The target is a DNA-binding NarL/FixJ family response regulator from Streptomycetaceae.

Target sequence: MHAGEAVVAPRLLTRLISTYVRTPGAARPVPVDLGGLTPREVEVWRLIATGLDNAGIARALEISLSTVKNHITCIFDKLAVRDRAQAVIAAYESGLVRAAEQP

Starting binder sequence: SRRVDRLIRRFVRYVARVYKRPERFSRRRSLRRADRYLSRIATAAGLSSSRRETLALVGKAIVNQIFDGEPAYGAEALLNQ

Computed backbone of the complex, before any changes:
């Protein structure tokens, strides 16, 4: 019904992408309190940042799709992010992961 | 630059269409399309290879959130800032 409002505010997405491309990514990590995330939540967050969908995360960790979704909700709350795109940017900027995993 | 801004607007418009009617798109094709848009943006913006890869992963996150049924860029989530 409110498809326009539920679709997304395109200006906010534009701002997110524009800000990312203009901001030096290595200058300063975003403060992230990793002490608030459980080890399982960190694992799920890493997999989000590698580009997996929820089914891929569920398979990789051998847990249910429902459990993955619960973890994602908690991760977003603890990171103070609003969506998956912000969670990926936070992982990169915090130094938790890079675009490609490195040993 | 004007090219970067134009490419971003095109990407955002595409994402909005997918979000509005995801049943008219496939996840696989949408992932490829988003990857192409963001690759062009990264090139036009002169991003390092590391930042280009992160931007590509942001694109995957956006598309996956739509098809996983999560409220991707929902007005409520974005407007609470």
């Amino acid at each position: 019904m409110h498809a326009g409002e539920a679709v997304v505010a395109p200006r906010l997405l534009t701002r997110l992408i524009s800000t990312y491309v203009r901001t030096p990514g290595a200058a300063r990590p975003v403060p992230v309190d990793l002490g608030g995330l459980t080890p399982r939540e960190v694992e799920v967050w890493r997999l989000i940042a590698t580009g997996l969908d929820n089914a891929g995360i569920a398979r990789a960790l051998e847990i249910s799709l429902s459990t993955v979704k619960n973890h994602i909700t908690c991760i977003f709350d603890k990171l103070a992010v609003r969506d998956r795109a912000q969670a990926v940017i936070a992982a990169y900027e915090s130094g938790l992961v890079r675009a490609a995993e490195q040993p | 630059s004007r090219r970067v801004d134009r490419l971003i607007r095109r990407f955002v418009r595409y994402v909005a269409r997918v979000y509005k009617r995801p049943e008219r798109f496939s996840r696989r094709r949408s992932l490829r399309r988003a990857d192409r848009y963001l690759s062009r943006i990264a090139t036009a913006a002169g991003l390092s290879s590391s930042r280009r890869e992160t931007l590509a992963l942001v694109g995957k996150a956006i598309v996956n959130q739509i098809f996983d049924g999560e409220p991707a860029y929902g007005a409520e989530a974005l407007l609470n800032q």

All the structures and binding effects we will discuss come from computation, with no measurement behind them.

## Candidate 1: R51E and K60R

We begin with R51E and K60R, both in the binder's third helix. R51 lies against target Y20 and hydrogen-bonds to the backbone of target Y20 and T23, while K60 rests on target G51.

With these mutations, the binder's predicted hold on the target loosens greatly, so the starting design remains our parent sequence. R60 still meets G51, but E51 loses the hydrogen bonds. The binder shifts, and its first helix gives up contacts with target L13 and T14. I suspect the glutamate, which cannot donate to backbone carbonyls, though the pair does not isolate it.

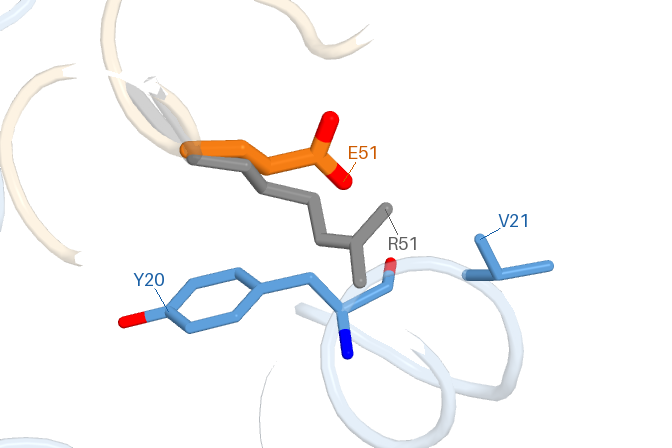
R51E near target Y20 and V21, with the old binder laid onto the new pose, the old side chain gray, the new one orange and target residues blue. Only one of the repeated predictions is pictured each time, with dashes for its possible hydrogen bonds; the discussion ignores those that don't recur across predictions.

## Candidate 2: E53R

Next, E53R reverses a charge in the third helix, where the glutamate touches target A99.

The mutation probably leaves the modelled binder holding on about as tightly, and we do not keep it. The arginine reaches target A100 and Q102 instead, while binder Y73 loses touch with target D83. Neither charge forms a salt bridge, which may explain the indifference.

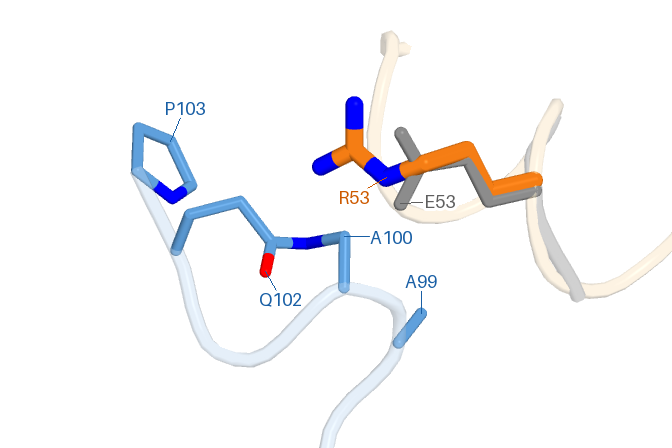
E53R beside target A99, A100, Q102 and P103.

## Candidate 3: E53R and Q65E

Now E53R comes with Q65E, farther along the same helix. E53 touches target A99, and Q65 lies against target R84 and hydrogen-bonds to its backbone.

When both enter the parent sequence, predicted binding improves, and we carry them forward. R53 sits on A99, while E65 meets target D83 and R84, without the hydrogen bond in this model. Since E53R alone changes little, the gain likely needs Q65E. A negative charge may suit the neighborhood of R84, although no salt bridge appears.

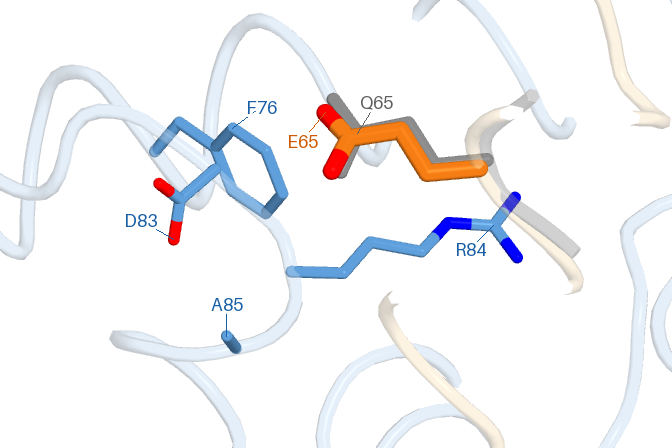
Q65E among target F76, D83, R84 and A85.

## Candidate 4: V4N and G74I

V4N falls in the binder's first helix, where valine grazes target V21. G74I falls in a loop, where glycine brushes target E5.

Here the mutations lower predicted binding, and we set them aside. N4 finds no lasting partner, and I74 only skims target V8. Such faint contacts explain little, though the loop may miss the flexibility of glycine.

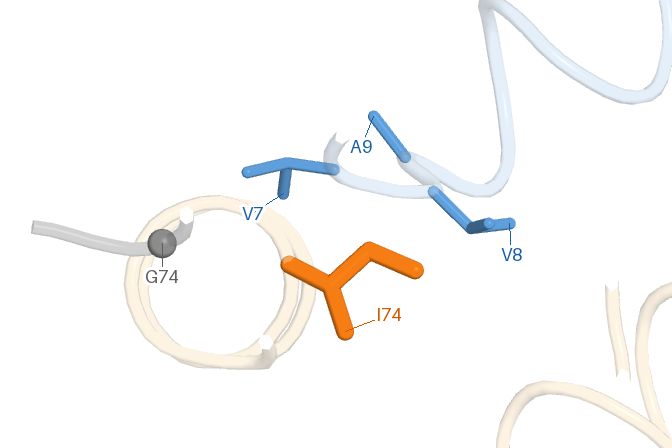
G74I near target V7, V8 and A9, with the old binder laid onto the new pose.

## Candidate 5: V58S and K60R

Back in the third helix, we try V58S with K60R. V58 nestles against target A85, V88 and I89, and K60 touches target G51.

My guess, following the prediction, is that this pair weakens binding, so the parent sequence stands. S58 keeps A85 and V88 but no longer reaches I89. R60 stays on G51, and binder D68 gains contact with target R84. A small polar serine seems a poor match for that greasy patch, though K60R may contribute.

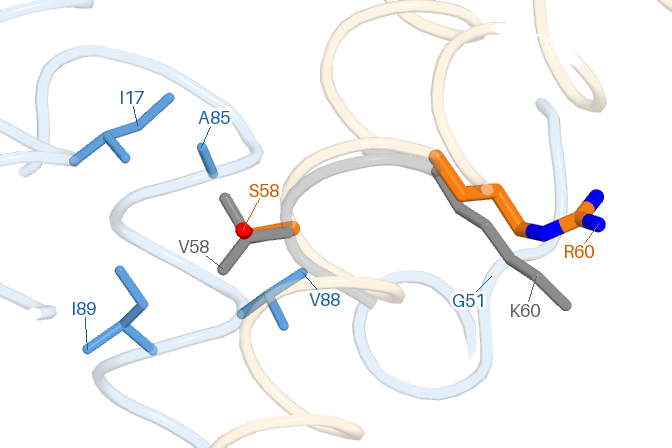
V58S and K60R with target I17, G51, A85, V88 and I89.

## Candidate 6: R51T

R51T comes on its own. The arginine it replaces hydrogen-bonds to the backbone of target Y20 and T23 and leans on Y20 and P24.

With R51T, the computed hold on the target loosens sharply, and we drop it. Threonine still touches Y20 and P24, but the hydrogen bonds vanish, the binder moves, and its L55 parts from target Y20. Contact alone seems insufficient at this position, and the bonds probably help fix the binder's placement.

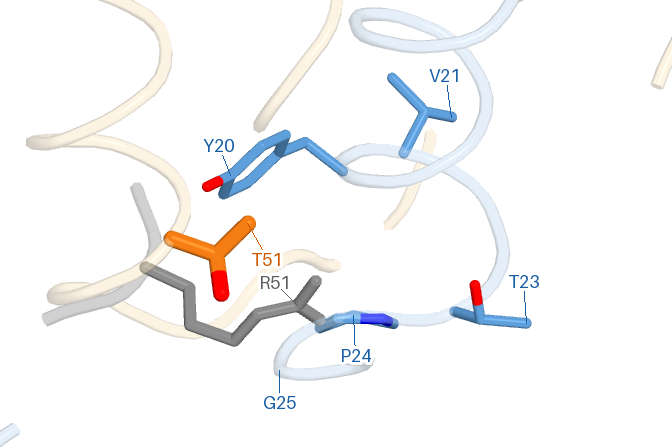
R51T beside target Y20, V21, T23, P24 and G25.

## Candidate 7: T54I

One turn along the helix, we make T54I. The threonine sits against two aromatic residues of the target, Y20 and Y92.

T54I probably leaves the binder gripping more tightly, according to the model, and it joins the parent sequence. Isoleucine keeps both tyrosines and adds target A99, which binder R53 gives up. It retains threonine's branched shape but trades the hydroxyl for more hydrocarbon, which plausibly fills this nonpolar site better.

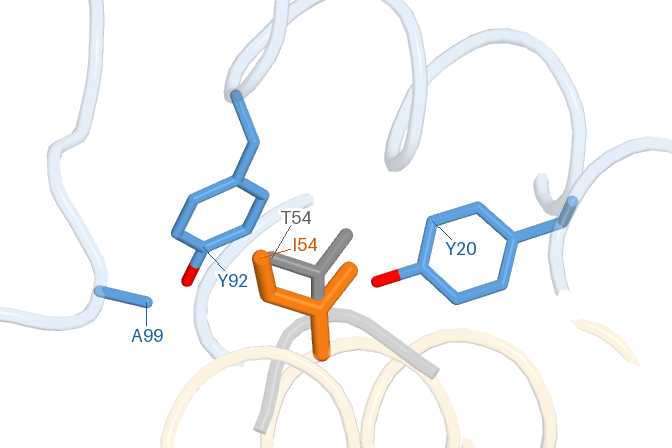
T54I with target Y20, Y92 and A99.

## Candidate 8: V12G and V58E

V12G and V58E replace valines in separate helices. V12, in the first, contacts target P10, L13 and T14. V58, in the third, contacts target A85, V88 and I89.

When these enter the parent sequence, predicted binding declines steeply, and neither is kept. No reliable bound arrangement emerges, so we have no new contacts to read. Glycine strips away a nonpolar side chain and can destabilize a helix, while glutamate brings charge to an oily surface. Either could be responsible.

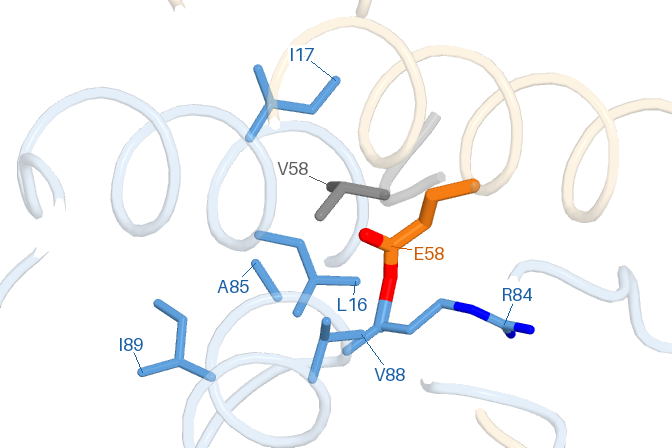
V58E with target L16, I17, R84, A85, V88 and I89.

## Candidate 9: R53N and N64S

Consider R53N and N64S, both in the third helix. R53 now only skims target A100 and Q102. N64 hydrogen-bonds to the backbone of target G51 and lies against target D53.

Here the pair lowers predicted binding a great deal, and we discard it. N53 has no stable contact, and S64 loses the hydrogen bond and hardly reaches target D53. Binder R27 stops packing against that aspartate, binder D68 loses a salt bridge to target R84, and binder E70 picks up target K69. Serine may be too short to stand in for N64, but it is not tested alone.

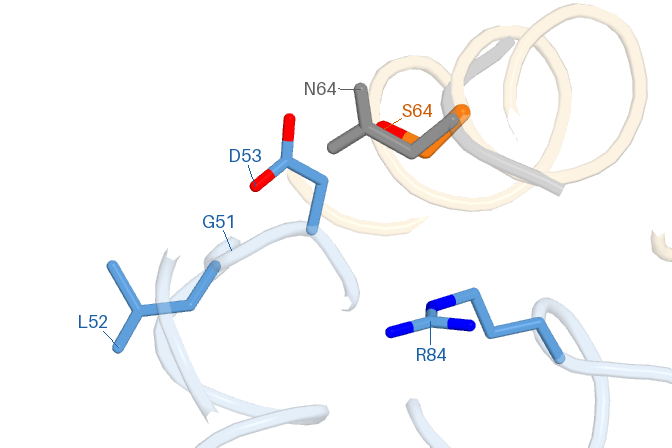
N64S near target G51, L52, D53 and R84.

## Candidate 10: I54Y and L57K

I54Y and L57K lie a helical turn apart. I54 touches target Y20, Y92 and A99, and L57 touches target T50 and Y92.

My guess from the calculation is that they weaken binding badly, so the parent sequence stays. Y54 reaches target V97 and R98 and hydrogen-bonds to their backbone, but abandons Y20. K57 loses Y92, and binder L47 loses target V21. The new bonds apparently cannot repay the lost nonpolar packing, whichever mutation costs more.

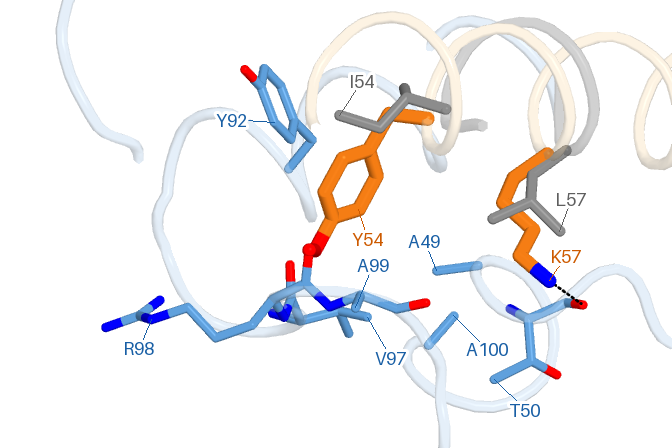
I54Y and L57K with target T50, Y92, V97, R98 and A99.

## Candidate 11: I54N and D68M

Now I54N is paired with D68M, at the far end of the third helix. I54 rests on target Y20, Y92 and A99. D68 hydrogen-bonds to the backbone of target N54 and forms a salt bridge with target R84, despite sitting near the like-charged target D53.

With this pair, the predicted hold loosens drastically, and we keep neither mutation. The model cannot place the binder with confidence. A polar group enters a nonpolar site and a nonpolar group enters a polar one, so both are suspects.

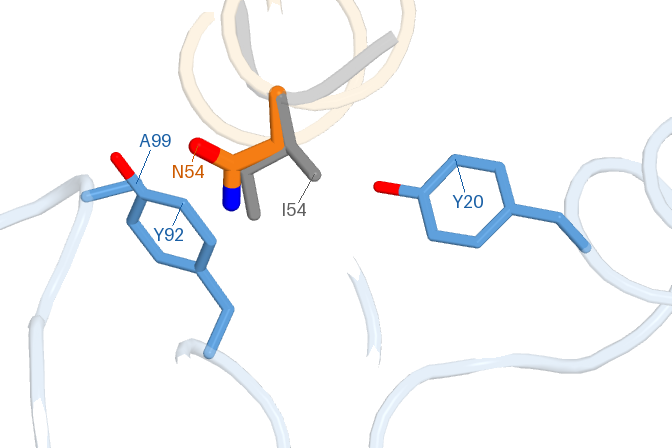
I54N near target Y20, Y92 and A99, with the variant laid onto the earlier design's pose.

## Candidate 12: K60Y

K60Y puts an aromatic ring in the third helix where lysine touches target G51.

The binder is predicted to hold on about as tightly, and the parent sequence retains its lysine. Tyrosine also rests on G51, and binder D68 gains packing against target R84. Since such different side chains serve equally, position 60 appears to need no particular charge.

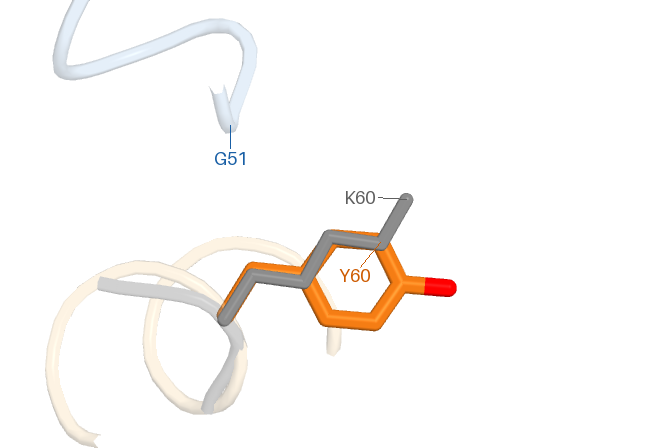
K60Y beside target G51.

## Candidate 13: D68L and E70K

D68L and E70K replace neighboring acids. D68 bonds to the backbone of target N54, while E70, in the following loop, hydrogen-bonds to N54 and touches target I72. Both form salt bridges with target R84.

When these mutations enter the parent sequence, computed binding declines severely, and we leave them behind. There is no trustworthy complex to inspect. Removing both acids and placing a lysine near R84 plausibly turns attraction into repulsion.

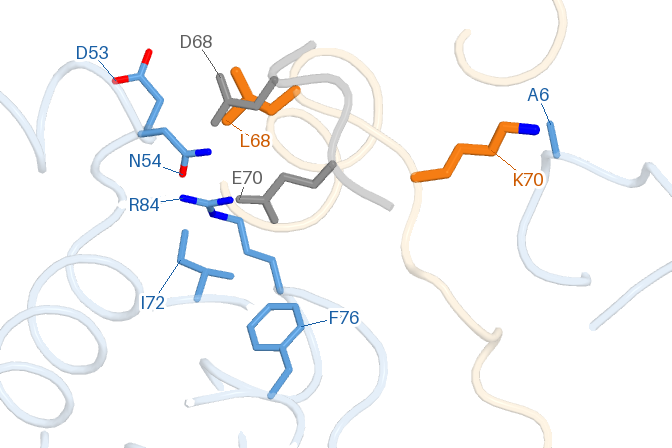
D68L and E70K with target D53, N54, I72, F76 and R84.

## Candidate 14: R51K

We return to the start of the third helix with R51K. The arginine lies on target Y20 and bonds to the backbone of Y20 and T23.

Here the mutation keeps predicted binding about steady, and the arginine stays. Lysine reproduces the packing and the hydrogen bonds. Target Y20 sits near the end of a helix, where backbone carbonyls tend to be exposed, so a long, positive hydrogen-bond donor is probably what suits this spot.

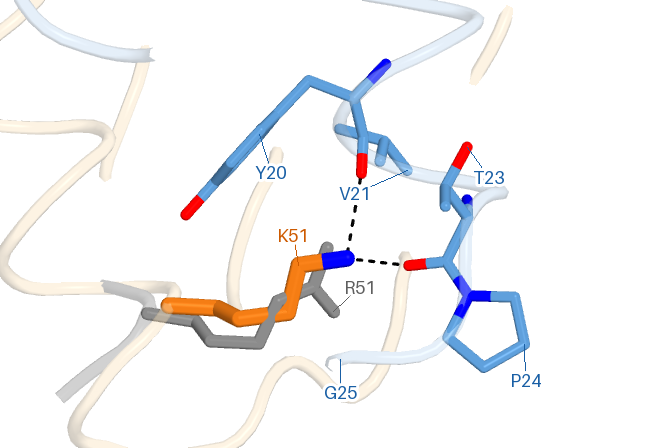
R51K beside target Y20, V21, T23, P24 and G25.

## Candidate 15: I8M and R51S

Next come I8M and R51S. I8, in the first helix, contacts target T14, I17 and S18, while R51 makes its bonds to target Y20 and T23.

My reading of the prediction is that they weaken binding, and we do not adopt them. M8 keeps I17 but trades T14 and S18 for target L13. S51 retains a bond to the Y20 backbone and loses T23. The binder shifts, its V12 leaving target T14 and its V15 and I62 leaving L13. The surviving bond might explain why this loss is milder than with R51T, though I8M clouds the comparison.

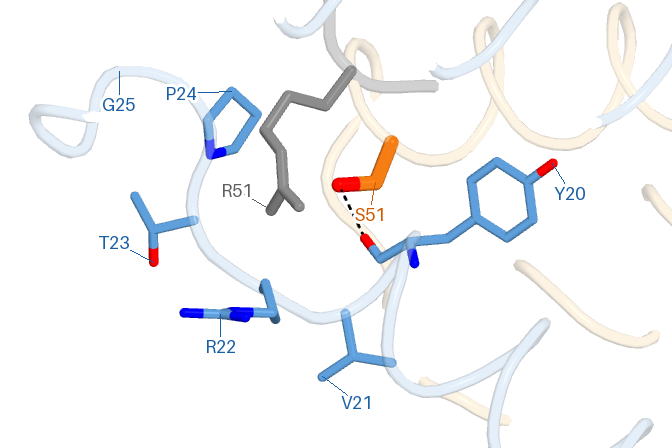
R51S beside target Y20, V21, R22, T23, P24 and G25.

## Candidate 16: D68I

D68I is made alone. Recall that this aspartate bonds to the backbone of target N54 and pairs with target R84, close to the negative target D53.

With D68I, the modelled hold loosens dramatically, and the parent sequence is unchanged. No dependable binding position is found, and this time a single mutation is responsible. Isoleucine can form neither side-chain interaction, and I infer that these matter more than any repulsion from D53.

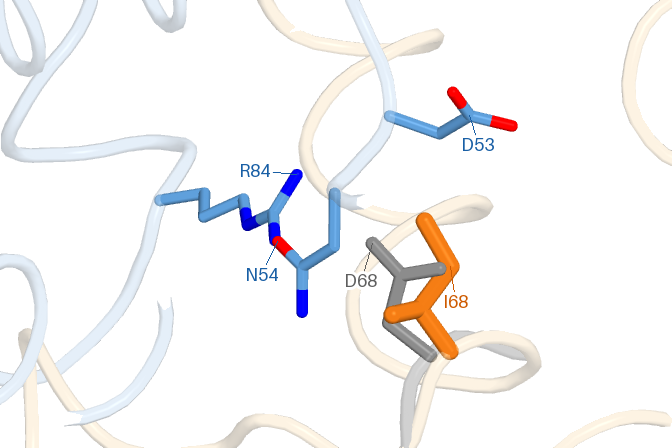
D68I near target D53, N54 and R84, with the variant laid onto the earlier design's pose.

## Candidate 17: L31K and I62T

L31K lies in the binder's second helix, where leucine has no lasting contact with the target. I62T lies in the third, where isoleucine touches target L13 and A85.

The pair probably leaves the modelled binder attached more tightly, and both mutations enter the parent sequence. K31 also stays clear of the target, and T62 only brushes L13 and A85. Binder N64 gains a hydrogen bond to the backbone of target L52, while binder K60 leaves target G51. The smaller threonine may let the helix settle differently, or lysine may suit the binder's surface. We cannot assign the credit.

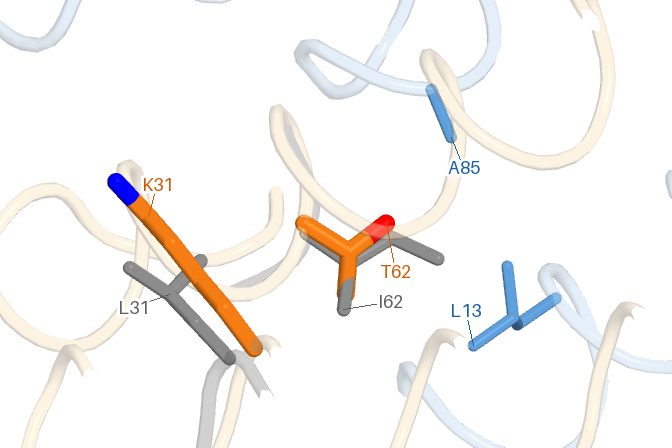
I62T and L31K, with target L13 and A85.

## Candidate 18: V58P and E70Y

Now we try V58P and E70Y. V58 still sits on target A85, V88 and I89, while E70 at this stage only grazes target N54, K69 and R84.

When they enter the parent sequence, predicted binding declines heavily, so we pass over both. The binder's placement becomes too uncertain to interpret. Proline could disrupt the middle of the third helix, which carries much of the interface, although the lost acid may matter too.

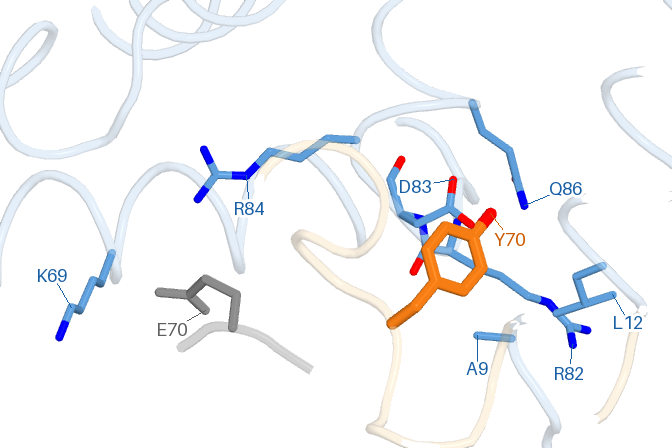
E70Y near target K69, R82, D83, R84 and Q86, with the variant laid onto the earlier design's pose.

## Candidate 19: D68Y and E70Q

D68Y and E70Q substitute uncharged residues for the two acids. D68 holds its bond to target N54 and its salt bridge to target R84, and E70 lightly touches those residues and target K69.

Here the mutations lower predicted binding sharply, and neither is retained. Again no credible complex emerges. Losing D68 could be enough, as it is with D68I, so we learn little about E70Q.

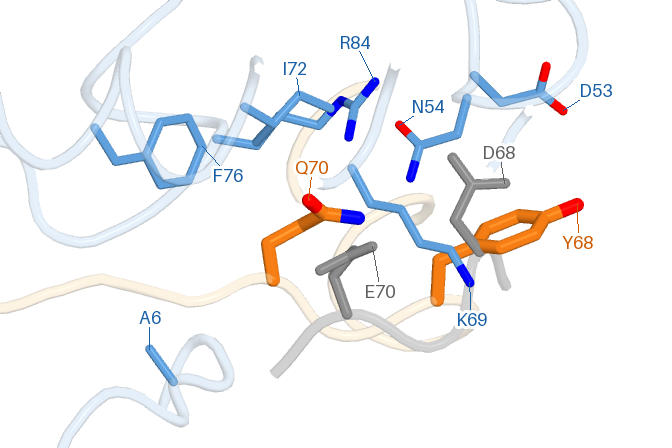
D68Y and E70Q with target D53, N54, K69, I72, F76 and R84.

## What the target asks of a binder

The best design is candidate 17, which carries L31K, E53R, T54I, I62T and Q65E. It is predicted to bind far better than the starting design, and its interface is modelled with confidence.

Final binder sequence: SRRVDRLIRRFVRYVARVYKRPERFSRRRSKRRADRYLSRIATAAGLSSSRRRILALVGKATVNEIFDGEPAYGAEALLNQ

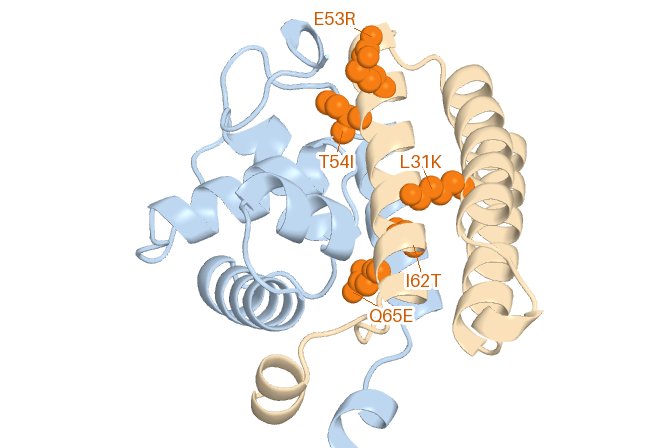
The final complex, with the target pale blue, the binder pale orange and the side chains that differ from the start as orange spheres.

The predictions favor a nonpolar middle with polar anchors at either end of the binder's third helix. In the middle, they favor isoleucine at binder position 54, against target Y20, Y92 and A99, and keeping L57 and V58 against target Y92 and the patch of A85, V88 and I89. Binder I8 and V12 cover the target helix around L13, T14 and I17, though their roles, like those of L57 and V58, are tested only in paired mutations.

At one end, the predictions favor arginine or lysine at binder position 51, bonding to the backbone of target Y20 and T23. At the other, they favor aspartate at 68 for target N54 and R84, glutamate at 65 beside R84, and probably asparagine at 64 for the backbone of target G51 and L52. Binder positions 53 and 60 look more tolerant, and threonine at 62 is favored together with lysine at 31.

What the predictions suggest avoiding is a short or acidic side chain at binder position 51, a bulky uncharged replacement for D68, and polar residues or proline at 58. New hydrogen bonds at position 54 also look like a poor bargain if they cost the packing against target Y20.